A minibinder against the glycerol uptake operon antiterminator

A histidine projects from a helix of the glycerol uptake operon antiterminator regulatory protein of Bacillales, with proline, isoleucine, leucine and glutamate side chains around it. Together with nearby loops and both ends of the chain, this helix forms the site for a helical minibinder of 63 residues. Every structure and every shift in binding described here comes from prediction, not measurement.

The target sequence is: MKKNLHLNDIVQSQVISAIDTKDKIPIAINSGCNVAFLLTGDILLLPSYIKQLHDAGIYVFVHMDFIEGLANDKSAIDYIVKEINPIGIISTKSFVIKLAKKQGLQTIQRLFLIDGNAVNKGIEVTQISKPNAIELLPGIIPKVIDQFTKKSELPIIAGGLIEHPEEIHTALEAGALAVSTGAQTLWNQGL

The starting binder is: MSLSAKEELRQFKIKTAKINIRYLKRQLTPLSKESIYQILKRLYNRIPDPEVRRMAIEVAKLL

Predicted complex (target, then binder):
């Protein structure tokens, strides 16, 4: 996987498969989504999961916070780079984002912003971590997405609680680059 | 998939493509022009909708 590609260059469908169980891996492979968020696994299973997705030509972001057996340190990032080699990683932790950036991974800062009062604090987090993109949760509050996109030049991915097709368009119209969803019935909705 | 469901999916994808093209127009400066062109070409070829095709051409002219 090329590490220098900009996230916007790799998202073709604007729907990202959020894979929270191993049983969804074959479904994601057959869905037409070219990007996956891998939200499950451990240090022993992760190589097998990533191989299946990579063999299908899918760009994978590994969510570091959900992988059992990984510490939040340089050694964990070294393992991800050397043994897993995903396009990038996702984390809620600014210091993990910073470590991953130093190793040349694409980085997505995950933020939970439920109202406009939290938007300025979310912007401050991104100024510290300086990620390649931001995932905003929940993805069904277009006012928050809109406020964040007006204050940030970073690509925004709307995630969480997106279960209906119209919620995809609402998030995209509010300024999101893409939507992430675990609702596999939505994975054929992408371009 | 039923014919009604196929038509709903088609209309959904047309709307998604229009939103994507508007987004790409805003992102012209920081993105690779070659990458934007390839995305626009893909949309032009895969979405058989006159407005999507016209929008793709219009943004491609700005590259």
């Amino acid at each position: 996987m090329k590490k220098n590609l900009h996230l916007n260059d790799i998202v073709q469908s604007q729907v990202i498969s959020a894979i929270d169980t191993k049983d969804k891996i074959p479904i994601a492979i057959n869905s037409g989504c070219n990007v996956a968020f891998l939200l499950t696994g451990d240090i022993l299973l992760l190589p097998s999961y990533i191989k299946q997705l990579h063999d299908a030509g899918i760009y994978v972001f590994v969510h570091m916070d959900f992988i059992e057996g990984l510490a939040n340190d340089k050694s964990a990032i070294d393992y991800i780079v050397k043994e897993i080699n995903p396009i990038g990683i996702i984390s809620t932790k600014s210091f993990v984002i910073k470590l991953a950036k130093k190793q040349g991974l694409q980085t997505i800062q995950r933020l939970f912003l439920i109202d406009g009062n939290a938007v300025n604090k979310g912007i401050e987090v991104t100024q510290i971590s300086k990620p390649n993109a931001i995932e905003l949760l929940p993805g069904i509050i277009p006012k928050v997405i809109d406020q964040f996109t007006k204050k940030s030049e970073l690509p925004i991915i709307a995630g969480g609680l997106i279960e209906h097709p119209e919620e995809i368009h609402t998030a995209l119209e509010a300024g999101a680059l893409a939507v992430s969803t675990g609702a596999q019935t939505l994975w054929n909705q992408g371009l | 998939m039923s014919l009604s469901a196929k038509e709903e999916l088609r209309q959904f994808k047309i709307k998604t493509a229009k939103i994507n093209i508007r987004y790409l127009k805003r992102q012209l400066t920081p993105l690779s022009k070659e990458s934007i062109y390839q995305i626009l070409k893909r949309l032009y070829n895969r979405i058989p909708d006159p407005e999507v095709r016209r929008m793709a051409i219009e943004v491609a002219k700005l590259l």

That histidine is the target's His169. In the starting model, the binder's first helix lies against it and reaches the target's C-terminal tail, which ends at Leu191. The binder's loop and second helix meet the target's N-terminal segment. Each mutant is made from, and compared with, the best design so far, called the baseline.

The first mutant combines F12L and N20S, both in the first helix, and predicted affinity decreases. In the baseline, the binder's Phe12 rests against the target's Pro165, Ile168, His169 and Gln189, with a backbone hydrogen bond to His169, while its Asn20 hydrogen-bonds to the target's Gln14. Smaller side chains might fill both places less well, but the mutant has no reliable pose and the two effects cannot be separated. Neither change is kept.

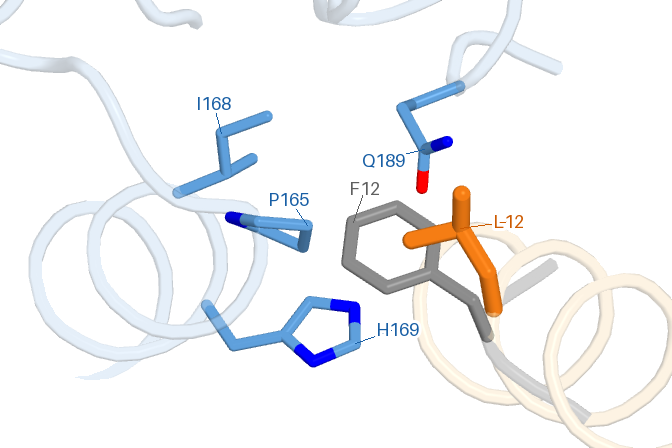
F12L laid onto the baseline pose near target Pro165, Ile168, His169 and Gln189, with the old side chain gray, the new one orange and target residues blue. These views use one predicted model apiece and draw its polar contacts as dashes; the description keeps to bonds found in a majority of the models.

With I39N, in the second helix, predicted affinity increases greatly. The isoleucine only grazes the target's Asn8, and the asparagine only grazes Asn8 and Asp9. An amide plausibly suits these polar neighbors better than a hydrocarbon does, though such faint contacts hardly explain so large a gain. Elsewhere, the binder's Leu9 and Lys13 gain contacts with the target's Asn188 and its Ile47 meets Leu191, while its Ser35 stops packing against Asp9. This mutant becomes the baseline.

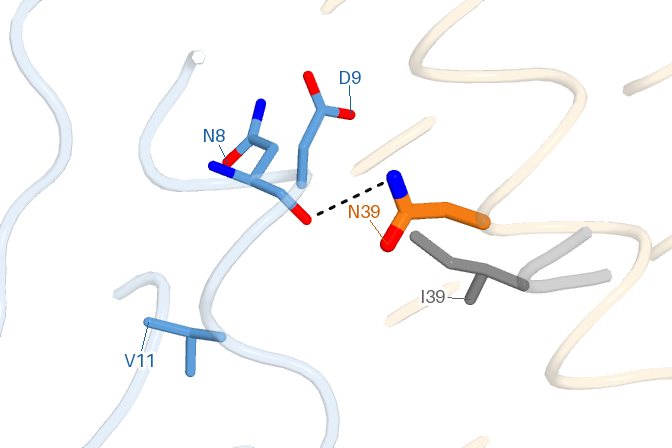
I39N beside target Asn8, Asp9 and Val11.

P30R, at the end of the first helix, is superior by the score. The proline has no lasting contact with the target, whereas the arginine lies against the target's Glu153. The binder's Tyr23 also gains a hydrogen bond to the target's Asn8, and its Thr16 loses contact with Gln14. The benefit may come from the added packing, or from removing proline, which lacks the backbone NH that a helix uses for hydrogen bonding. The change is carried forward.

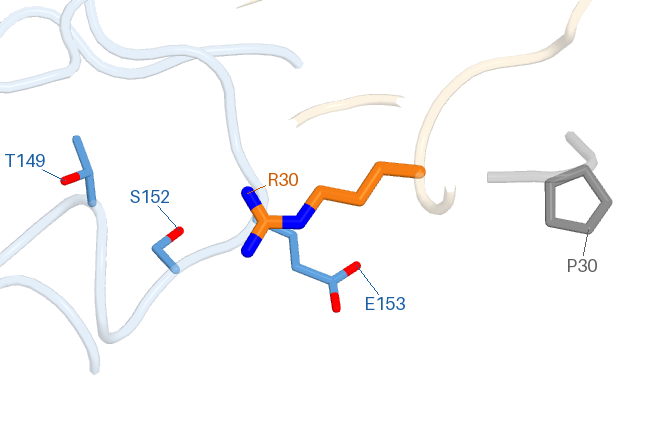
P30R near target Thr149, Ser152 and Glu153, with the old binder laid onto the new pose.

F12L is now made alone, and predicted affinity decreases sharply. No dependable pose emerges, so the leucine's contacts are unknown. The likely reason is that leucine cannot reproduce the broad, flat face that phenylalanine offers to the target's Pro165, Ile168, His169 and Gln189. The baseline keeps Phe12.

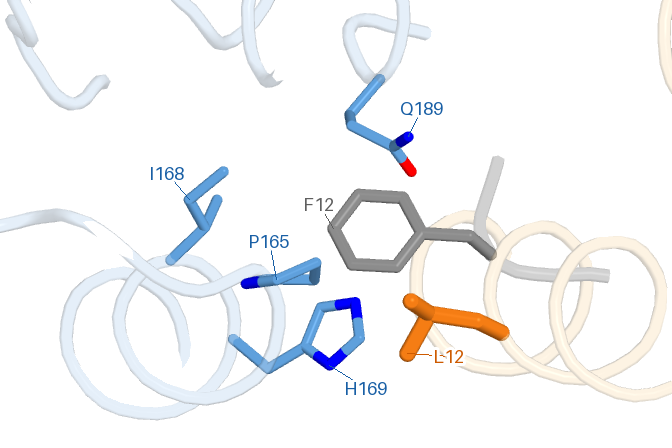
F12L among target Pro165, Ile168, His169 and Gln189.

At the same position, F12M is inferior by the score. Methionine retains the packing against the target's Pro165 and His169, and the backbone hydrogen bond, but loses Ile168 and Gln189. The binder's Lys13 also loses its hydrogen bond to the target's Gly190, although its Ala17 and Leu43 gain contact with Leu191. A flexible hydrophobic chain seems to cover only part of what the ring covers, and the change is dropped.

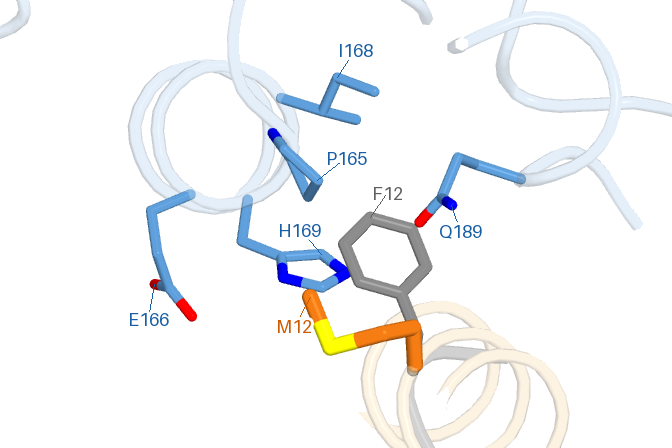
F12M with target Pro165, Glu166, Ile168, His169 and Gln189.

One residue along, K13Q decreases predicted affinity. The binder's Lys13 lies against the target's Gln189 and hydrogen-bonds to the backbone of Gly190. Glutamine preserves that bond and shifts its packing to Leu191, which the binder's Arg46 now touches too. Since the bond survives, the missing positive charge is a reasonable suspect: the modelled target chain ends here, and a terminal carboxylate would favor a nearby cation. Lysine stays.

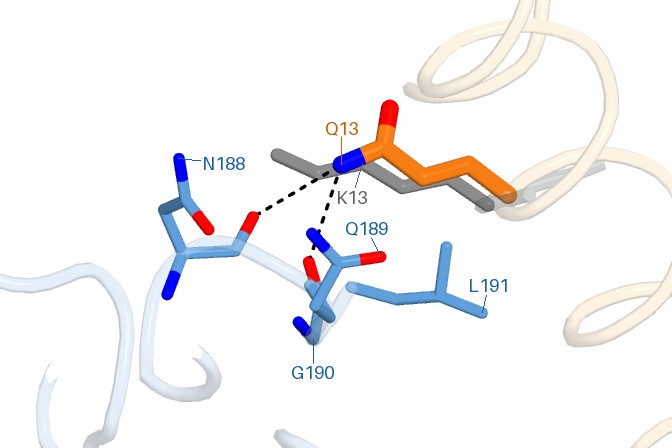
K13Q beside target Asn188, Gln189, Gly190 and Leu191.

R30I leaves predicted affinity essentially unchanged. Isoleucine sits against the target's Glu153 just as arginine does. Because an uncharged residue serves about equally well, the earlier gain from P30R probably owes more to packing or to the removal of proline than to charge attraction. The baseline retains Arg30.

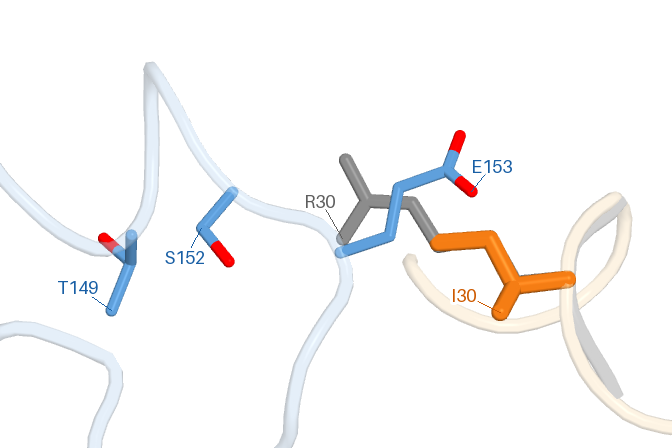
R30I near target Thr149, Ser152 and Glu153.

The K13E mutant is far inferior by the score and is set aside. Glutamate touches the target's Leu191 but gives up both the packing against Gln189 and the hydrogen bond to Gly190. A carboxylate cannot donate a hydrogen bond to a backbone carbonyl, and it may be repelled by the chain terminus. The order of lysine, then glutamine, then glutamate fits a preference for a positively charged donor.

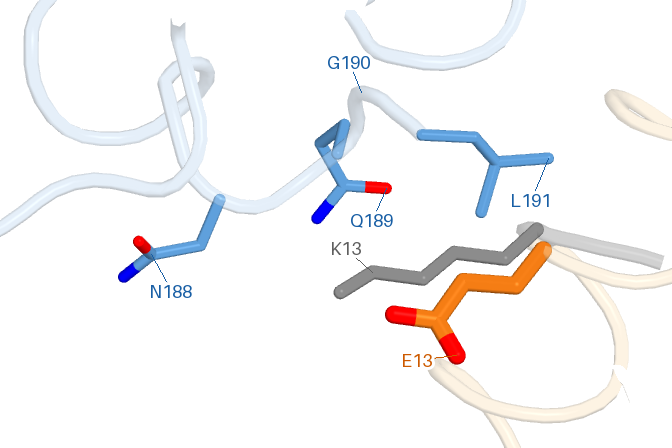
K13E beside target Asn188, Gln189, Gly190 and Leu191.

When N20F in the first helix is paired with S32P in the loop, predicted affinity increases. The binder's Asn20 lies against the target's Gln14 alone, whereas phenylalanine also reaches the hydrophobic Leu177. In the loop, serine has no stable contact, whereas proline meets the target's His6 and may also stiffen the backbone. Either change, or both, could account for the gain.

Other contacts adjust as well. The binder's Tyr23 trades its hydrogen bond to the target's Asn8 for packing against Gly175, its Asn39 bonds to the backbone of Asn8, and its Leu43 replaces Ile47 against the target's Leu191. Both changes enter the baseline.

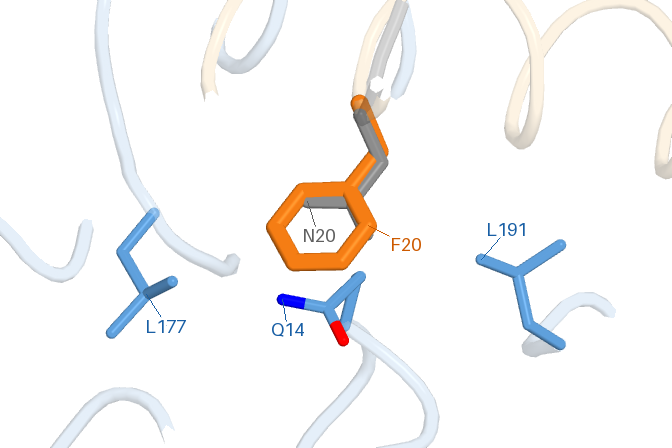
N20F with target Gln14, Leu177 and Leu191.

K13E is repeated on this new baseline, and predicted affinity again decreases steeply. Here the lysine both touches the target's Gly190 and hydrogen-bonds to its backbone. The mutant cannot be placed with confidence, but the result agrees with the idea that an acid is poorly suited to the target's tail. The change is not kept.

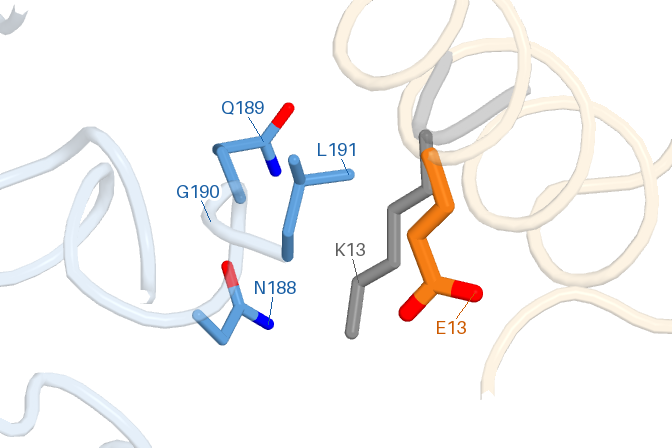
K13E laid onto the baseline pose beside target Asn188, Gln189, Gly190 and Leu191.

In the binder's loop, L31M is about level with the baseline by the score. Leucine and methionine both rest against the target's Asn8, and a new contact between the binder's Phe20 and the target's Leu191 brings no evident benefit. The position appears to accept either hydrophobic side chain, and leucine remains.

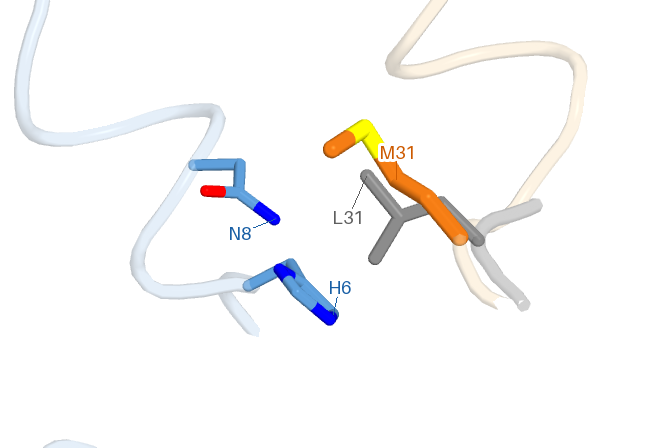
L31M near target His6 and Asn8.

Combining F12S and I19R in the first helix produces a large decrease in predicted affinity. In the baseline, the binder's Phe12 and Ile19 flank the target's His169, with Ile19 also touching Leu172 and Glu173. Serine removes the ring, and arginine puts a long, charged chain in place of a compact hydrophobic one. There is no trustworthy pose, and the loss of Phe12 might suffice to explain the result, so arginine's own effect is unknown. Both changes are discarded.

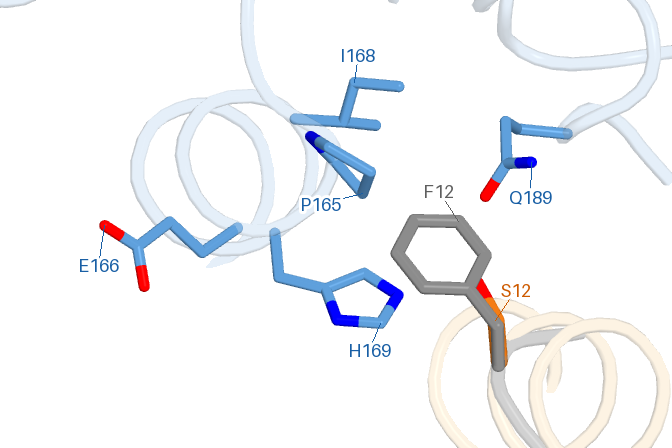
F12S laid onto the baseline pose among target Pro165, Glu166, Ile168, His169 and Gln189.

T16Q, midway along the first helix, is far inferior by the score. The binder's Thr16 hydrogen-bonds to the target's His169 and touches Leu191. Glutamine bonds instead to the backbone of the target's Ser13 and lies against His169, Leu172 and Leu191. Meanwhile the binder's Lys13 gains a bond to the backbone of the target's Asn188, and its Phe20 replaces Leu43 against Leu191. Extra contacts need not help: the longer side chain forfeits the bond to the histidine and may crowd a space that fits threonine. Thr16 is retained.

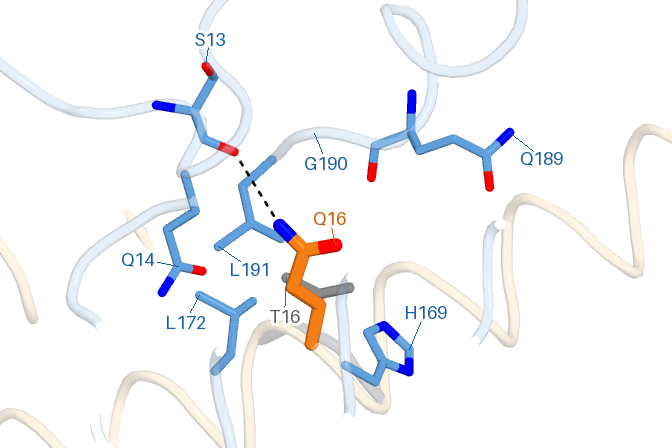
T16Q surrounded by target Ser13, Gln14, His169, Leu172 and Leu191.

With F20V, predicted affinity decreases greatly. Valine still touches the target's Gln14 but falls short of Leu177. The binder's Tyr23 also loses the target's Gly175, and its Asn39 loses the bond to Asn8. Since the binder's Pro32 is still present, this mutant shows that Phe20 matters in the baseline, probably because its ring spans the gap to Leu177. The proline's own contribution remains unresolved, and phenylalanine stays.

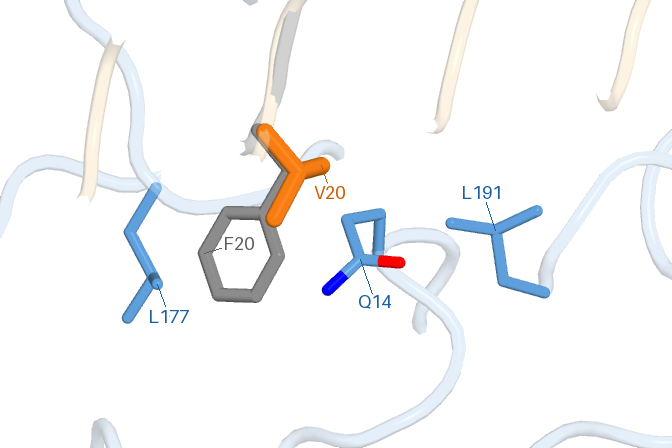
F20V with target Gln14, Leu177 and Leu191.

A mutant carrying I19K and R30H is far inferior by the score. The changes replace the isoleucine lying against the target's His169, Leu172 and Glu173 and the arginine lying against Glu153, and no reliable pose shows what the new residues do. Position 30 has tolerated one substitution, so suspicion falls on a charge disrupting the packing at position 19, but neither change is tested alone. The baseline stands.

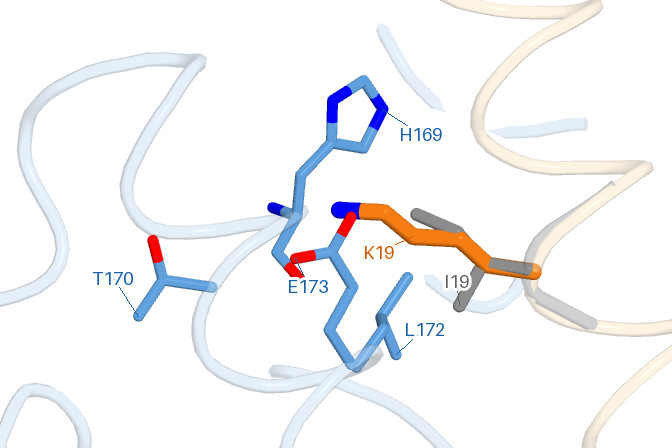
I19K laid onto the baseline pose near target His169, Thr170, Leu172 and Glu173.

After R46Q, in the second helix, predicted affinity is about the same. The arginine hydrogen-bonds to the target's Gln12, whereas glutamine makes no persistent contact, and the binder's Leu43 comes away from the target's Leu191. These interactions seem to contribute little, in the case of the hydrogen bond perhaps because water can replace it. The change is not adopted.

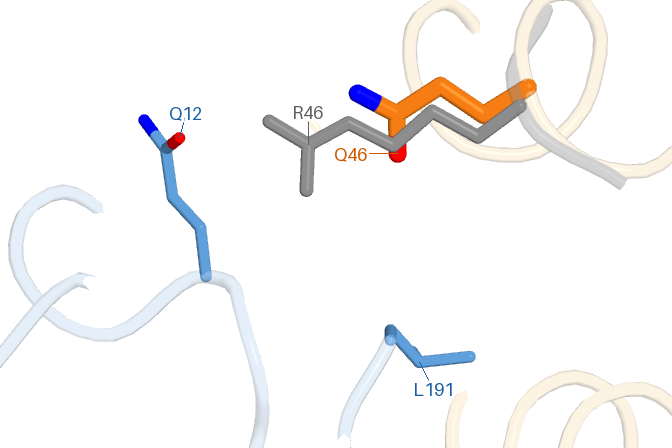
R46Q near target Gln12 and Leu191.

The best design overall carries I39N, P30R, N20F and S32P. Its predicted affinity is far above that of the starting binder, and its interface is modelled with confidence.

Its sequence is: MSLSAKEELRQFKIKTAKIFIRYLKRQLTRLPKESIYQNLKRLYNRIPDPEVRRMAIEVAKLL

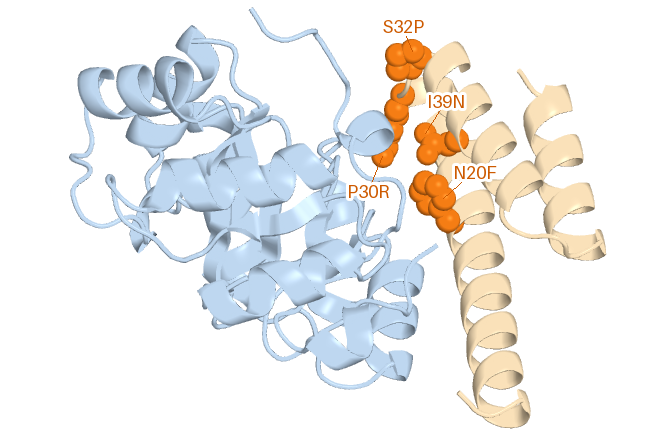
The final complex, with the target pale blue, the binder pale orange and the side chains changed by N20F, P30R, S32P and I39N as orange spheres.

The predictions favor a binder whose first helix carries the interface. At position 12 they favor phenylalanine against the target's Pro165, Ile168, His169 and Gln189, and at 13 a positively charged donor, lysine, for the target's tail. Position 16 suits a small hydrogen-bonding residue, threonine, beside the target's His169, and position 20 a large hydrophobic ring that reaches its Leu177. Isoleucine is the prudent choice at 19, although that evidence comes only from double mutants.

Around this core, the predictions favor polar asparagine at binder position 39, facing the target's Asn8 and Asp9, and arginine or isoleucine over proline at 30. Proline at 32 fits the best design, while positions 31 and 46 tolerate the alternatives tried. They disfavor a smaller or nonaromatic residue at 12, a neutral or especially an acidic one at 13, the longer glutamine at 16, the shorter valine at 20 and, tentatively, a positive charge at 19.